The target is an Lrp/AsnC family transcriptional regulator from the Asgard group.

Target sequence: MADKKYRAYILLRLSNVGKEWDVVDRIKELFERSLVSYGVPVYGAWDIMVEVSYTQLDQLDSIVTQIREDNILGDAIEETTTMVGARATFPWD

Starting antibody Fv, with heavy chain (HC) and light chain (LC) each numbered sequentially: VH: EVQLVESGGGLVQPGGSLRLSCATSGYLFGNIQMHWMRQAPGKGLEWVAGIYLGIDYISYADSVKGRFTISVDKSKNTLYLQMNSLRAEDTAVYYCARFNFGRGPGPLQLVVVWGQGTLVTVSS VL: DIQMTQSPSSLSASVGDRVTITCRASQDISKLLNWYQQKPGKAPKLLIYYASRLQSGVPSRFSGSGSGTDYTLTISSLQPEDFATYYCQQRDDAPRTFGAGTKVEIK

Every structure and binding outcome described here is computed rather than measured.

The first mutant is HC p.Gly30Tyr + p.Tyr52Ser. Gly30, in CDR-H1, only grazes target Gln66, while Tyr52, in CDR-H2, rests against target Glu32 and hydrogen bonds to its side chain and backbone. Compared with the starting design, which is the initial baseline, the mutant is predicted to bind far more weakly. It has no reliable bound structure. Serine may be too short to replace the tyrosine's contacts, but the added bulk at position 30 could also be responsible.

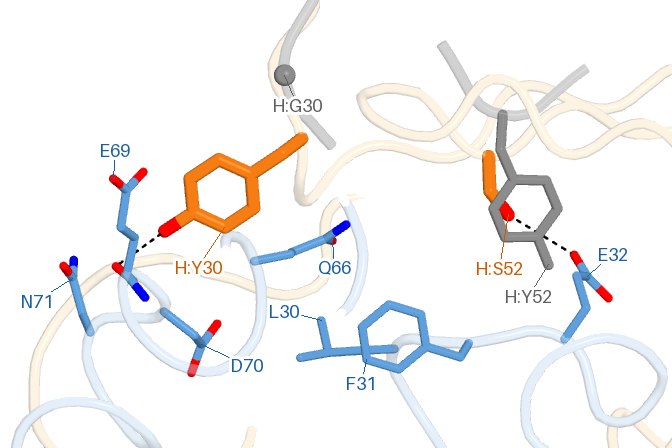
HC p.Gly30Tyr + p.Tyr52Ser near target Glu32 and Gln66, with old side chains in gray, new ones in orange and target residues in blue. Here and below, any dashes link polar atoms that lie close in one sampled model; the text goes by what most predictions agree on, which may be fewer bonds.

HC p.Tyr52Gly + p.Phe101Met removes the same tyrosine from target Glu32 and replaces a CDR-H3 phenylalanine that brushes target Glu29. Against the target, this mutant is expected to perform much worse than the baseline. Again the complex cannot be modelled with confidence. Both mutants lacking Tyr52 fare badly, which suggests that its ring and hydroxyl matter, although neither isolates it.

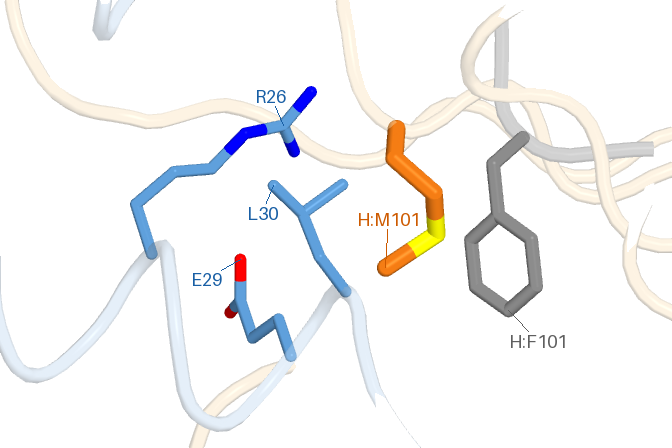
HC p.Phe101Met beside target Arg26, Glu29 and Leu30.

HC p.Gln33Asn + p.Phe101Tyr alters residues in marginal contact with the target: Gln33 of CDR-H1 with Leu30, and Phe101 with Glu29. After these substitutions, the predicted affinity is far lower. No dependable pose emerges, and such faint original contacts do not explain so large a loss from conservative changes.

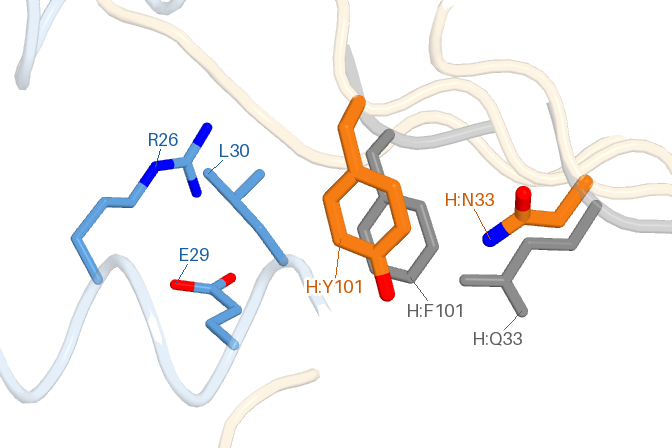
HC p.Gln33Asn + p.Phe101Tyr near target Arg26, Glu29 and Leu30.

The next mutant is HC p.Ser59Tyr + LC p.Arg53His. Ser59, in CDR-H2, lies at the edge of target Glu32, and Arg53, in CDR-L2, forms a salt bridge with target Glu29. The pair is predicted to leave the antibody a much poorer binder than the baseline. Its placement on the target is uncertain. Tyrosine may crowd the surroundings of Glu32, and histidine is shorter than arginine and mostly uncharged, but the two effects cannot be separated here.

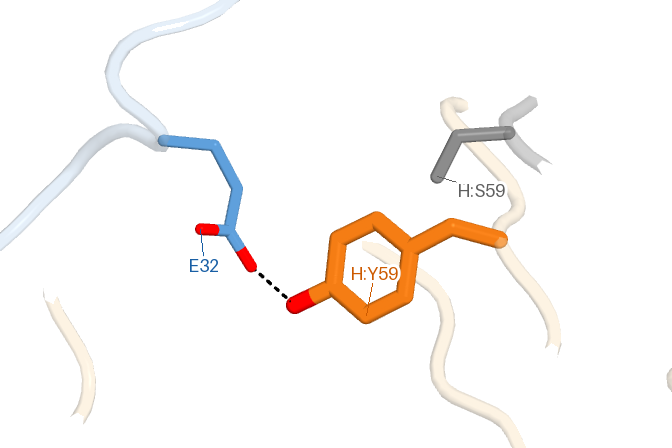
HC p.Ser59Tyr next to target Glu32.

HC p.Ile55Tyr replaces a CDR-H2 isoleucine nestled against target Phe31 and the helix residues Gln59, Ser62, Ile63 and Gln66. Set against the baseline, the mutant binds more weakly in the prediction. The tyrosine keeps most of that packing, trades Gln59 for Leu35 and hydrogen bonds to the backbone of target Leu30. Nearby, HC Tyr57 switches its hydrogen bond from target Glu32 to Ser34, and LC Ala94 gains one to Glu32, while LC Asp92 and Asp93 lose bonds to the target backbone at Arg33 and Ser34. The larger ring probably shifts the antibody's fit along this target loop.

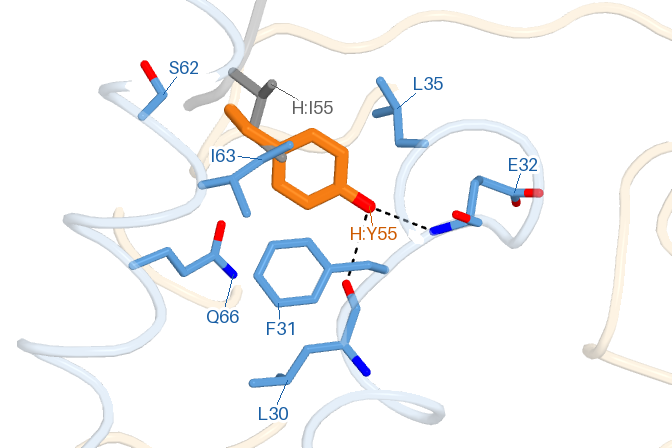
HC p.Ile55Tyr among target Leu30, Phe31, Leu35, Ser62, Ile63 and Gln66.

In HC p.Asp56His + p.Gly106Lys, the original Asp56 of CDR-H2 bonds through its backbone to target Gln59, and Gly106 of CDR-H3 skims target Ile72. The mutant's computed performance is on par with the baseline, which stays unchanged. His56 keeps the backbone bond, as expected of a contact that needs no particular side chain, and Lys106 finds no lasting partner. HC Leu108 picks up target Ile72 as HC Arg103 leaves target Asn71.

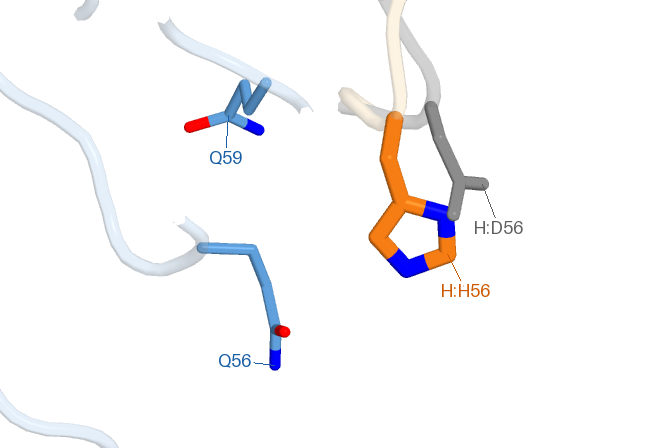
HC p.Asp56His near target Gln56 and Gln59.

LC p.Arg53Lys keeps the positive charge on the residue that pairs with target Glu29. Afterwards, the predicted affinity is about the same, and the substitution is not retained. Lysine makes no persistent target contact, while CDR-H3 gives up packing on target Arg26 and rearranges around Asn71 and Ile72. The salt bridge appears dispensable, which casts some suspicion on HC p.Ser59Tyr in the earlier mutant with histidine here.

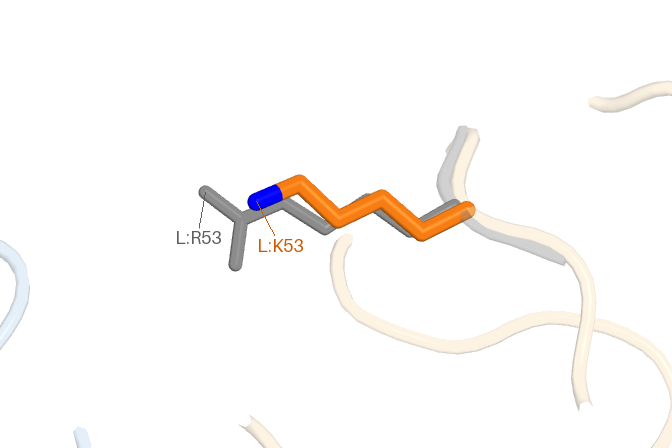
LC p.Arg53Lys, with the old binder laid onto the new pose and no target residue close enough to be drawn.

LC p.Asp93Asn changes a CDR-L3 aspartate that leans on target Arg33 and hydrogen bonds to the side chain and backbone of Ser34, while sitting close to the similarly charged Glu32. The substitution is predicted to make the antibody a better binder, and this mutant becomes the baseline. Asparagine preserves the packing and the hydrogen bonds. The likely benefit is that an amide of almost the same shape removes the repulsion from Glu32.

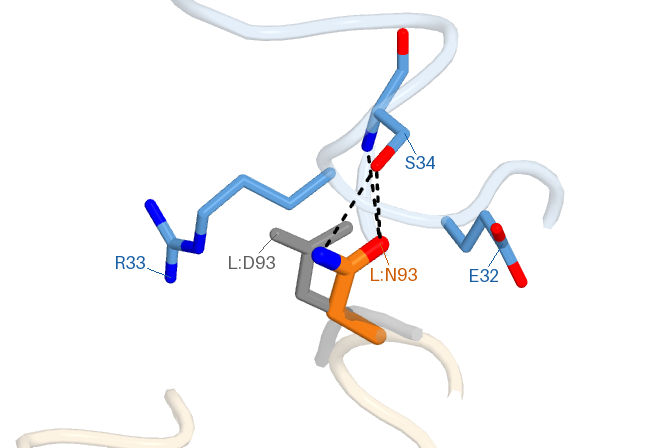
LC p.Asp93Asn against target Glu32, Arg33 and Ser34.

HC p.Pro107Thr replaces a CDR-H3 proline that has no stable contact with the target. Mutant and baseline are predicted to bind about equally, so proline stays. The threonine also remains unengaged, which probably accounts for the result. Elsewhere, LC Leu32 comes to rest on target Lys28.

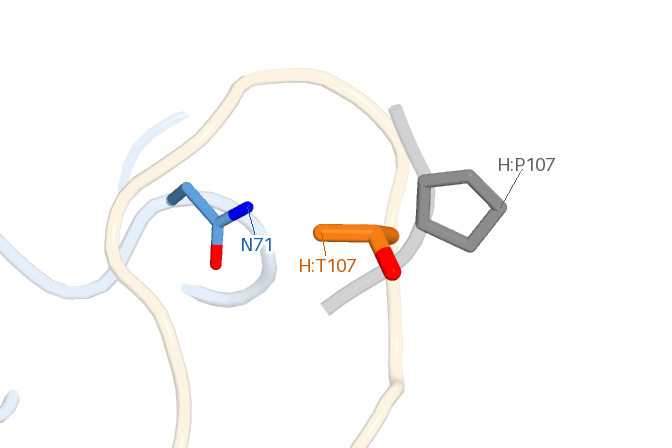
HC p.Pro107Thr near target Asn71.

LC p.Tyr50Lys exchanges a CDR-L2 ring that lies against target Glu29 for a flexible, positive side chain. In the models, the mutant performs about as well as the baseline, and it is not carried forward. Lysine still packs against Glu29 and forms salt bridges with both it and target Asp25. These may only repay the loss of the ring and the cost of pulling charged groups away from water.

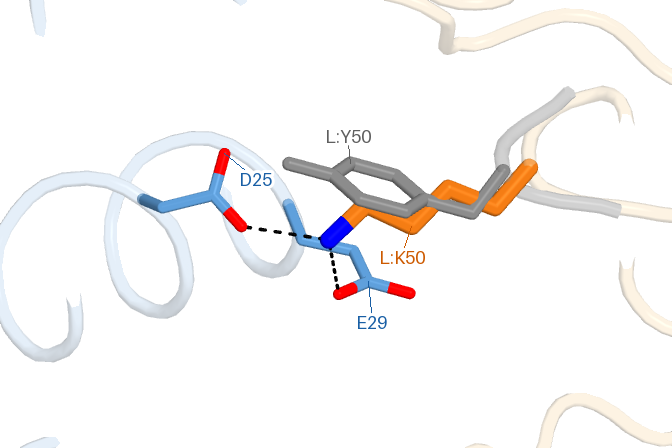
HC and LC close-up at LC p.Tyr50Lys, with target Asp25 and Glu29.

HC p.Leu108Gly removes a CDR-H3 side chain that presses against target Arg26. After this substitution the predicted affinity is higher, and the mutant becomes the baseline. The backbones of Gly108 and HC Phe101 now hydrogen bond to Arg26, and the backbone of LC Ala94 bonds to target Glu32. Glycine plausibly gives the loop room and flexibility to present its main chain to the arginine, a better partner for that polar group than a hydrocarbon side chain.

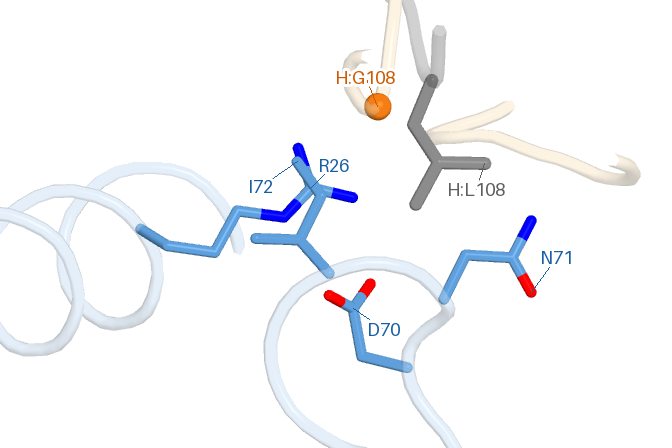
HC p.Leu108Gly near target Arg26, Asp70, Asn71 and Ile72.

HC p.Gly108Ile + LC p.Asn93Gln revisits both positions. Gly108 makes its backbone bond to target Arg26, and Asn93 packs against target Arg33 and hydrogen bonds to Arg33 and Ser34. The combination is predicted to give a poorer binder than the baseline. Ile108 packs against target Arg26, Glu29 and Leu30, but the backbone bonds to Arg26 disappear, including the one from HC Phe101. Gln93 only grazes target Glu32 and Arg33. Renewed bulk at 108 and an overlong amide at 93 could each contribute.

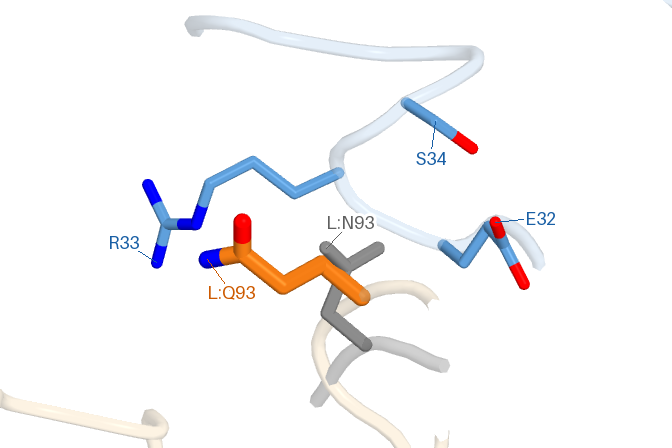
LC p.Asn93Gln beside target Glu32, Arg33 and Ser34.

HC p.Ser59Asp puts a negative charge in place of the serine that lightly touches target Glu32. Relative to the baseline, the mutant is expected to bind far more weakly. Asp59 holds no steady contact. HC Tyr52 moves its hydrogen bond from the backbone of Glu32 to the side chain, HC Tyr57 turns from Glu32 to target Ser34, and LC Arg91 loses its salt bridge with target Glu29, though HC Arg103 gains one with target Glu69. A larger, acidic residue beside Glu32 probably disturbs the network around it.

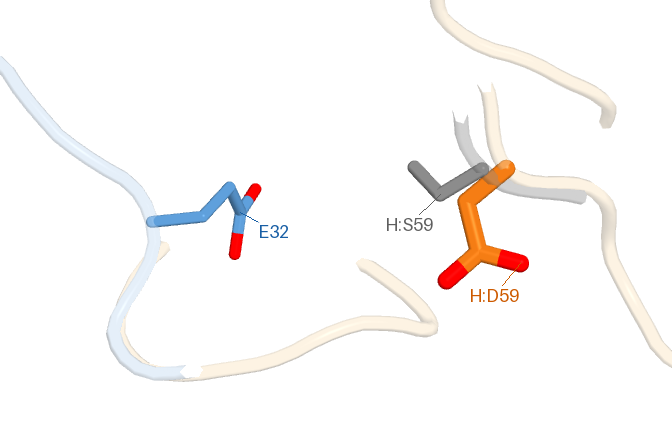
HC p.Ser59Asp near target Glu32.

HC p.Tyr57His + p.Ser59Tyr changes the same serine along with a CDR-H2 tyrosine that hydrogen bonds to target Glu32 and packs against Glu32 and Leu35. The mutant's predicted performance is much worse than the baseline's. His57 stays on Leu35 but bonds to target Ser34 instead, Tyr59 lies against Glu32, and LC Asn93 loses its hydrogen bonds to target Arg33 and Ser34. Either substitution may be responsible, although the poor showing of every mutant at position 59 suggests that a small, neutral residue suits it.

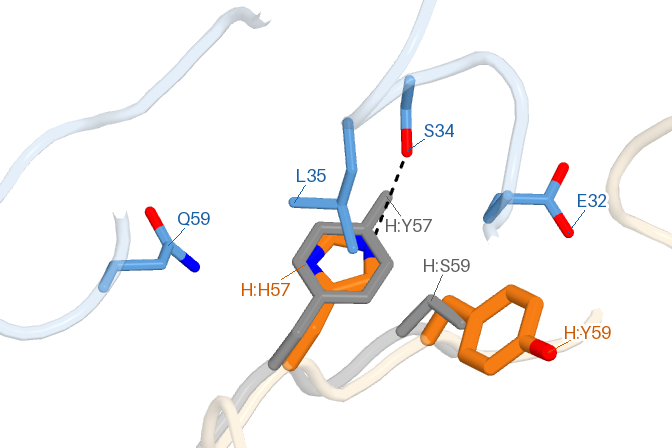
HC p.Tyr57His + p.Ser59Tyr around target Glu32, Ser34 and Leu35.

HC p.Asn31Asp + p.Pro107Thr involves Asn31 of CDR-H1, which faintly touches target Leu30, Gln66 and Asp70, and Pro107, which now brushes target Ile72. With both substitutions, the computed affinity is higher, and the mutant becomes the baseline. Asp31 settles against Gln66, and the backbone of Thr107 hydrogen bonds to target Asn71. LC Tyr50 packs against target Glu29, although HC Phe101 loses its bond to target Arg26 and LC Arg53 approaches that like charge. Thr107 made little difference alone, but that was before Gly108 was present, so the gain cannot be assigned to either substitution.

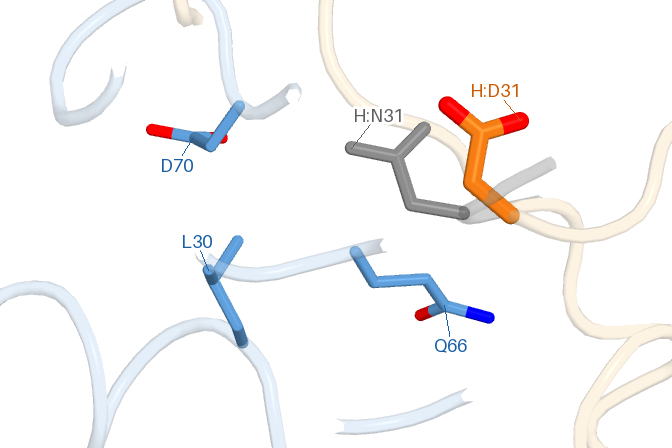
HC p.Asn31Asp near target Leu30, Gln66 and Asp70.

HC p.Arg103Lys replaces a CDR-H3 arginine in passing contact with target Glu69 and Asn71. The substitution is predicted to leave binding essentially unchanged, and arginine is kept. Lysine has the same charge and touches the same residues just as lightly, so there is probably little to gain or lose.

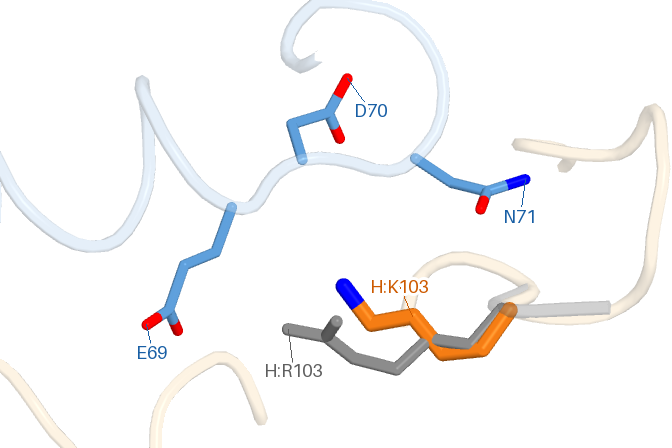
HC p.Arg103Lys near target Glu69, Asp70 and Asn71.

The best design overall is HC p.Asn31Asp + p.Pro107Thr + p.Leu108Gly + LC p.Asp93Asn. It has a confidently modelled interface and is predicted to bind far better than the starting antibody.

Final sequence: VH: EVQLVESGGGLVQPGGSLRLSCATSGYLFGDIQMHWMRQAPGKGLEWVAGIYLGIDYISYADSVKGRFTISVDKSKNTLYLQMNSLRAEDTAVYYCARFNFGRGPGTGQLVVVWGQGTLVTVSS VL: DIQMTQSPSSLSASVGDRVTITCRASQDISKLLNWYQQKPGKAPKLLIYYASRLQSGVPSRFSGSGSGTDYTLTISSLQPEDFATYYCQQRDNAPRTFGAGTKVEIK

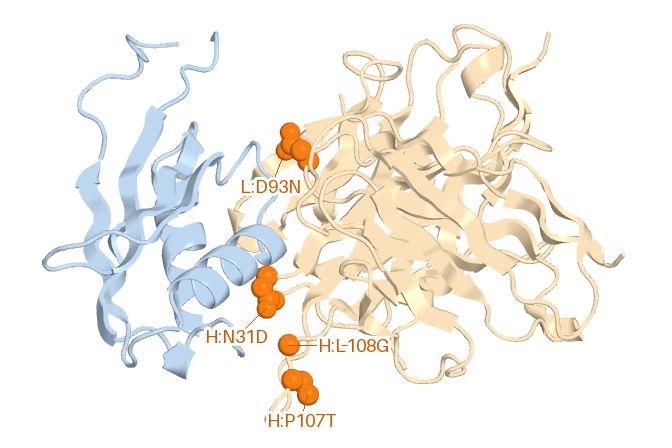
The whole final complex, with the target in pale blue, the binder in pale orange and side chains that differ from the start as orange spheres.

The predictions favor a binder centered on the target loop from Phe31 to Leu35. Target Glu32 is held by the rings and hydroxyls of HC Tyr52 and Tyr57 and by the backbone of LC Ala94. Around it, the models prefer a small, neutral residue at HC 59 and a short, neutral amide at LC 93 that bonds to target Arg33 and Ser34. LC Asp92 supplies the opposite charge for Arg33. A compact hydrophobic side chain, HC Ile55, suits the patch around target Phe31 and Ile63, while the neighboring HC backbone bonds to target Gln59, Ser62 and Gln66.

On the other flank, target Glu29 pairs with LC Arg91 and is packed by HC Phe101, LC Leu32 and LC Tyr50. The salt bridge from LC Arg53 seems optional, and extra ones from LC 50 bring no predicted gain. Target Arg26 and Asn71 are met by CDR-H3 backbone, with glycine favored at HC 108 and threonine at HC 107 in the company of HC Asp31. The predictions argue against acidic residues at HC 59 or LC 93 and against bulk at HC 55 or 108. Less directly, since they were only tested in combination, they also disfavor replacing HC Tyr52, Tyr57 or Phe101.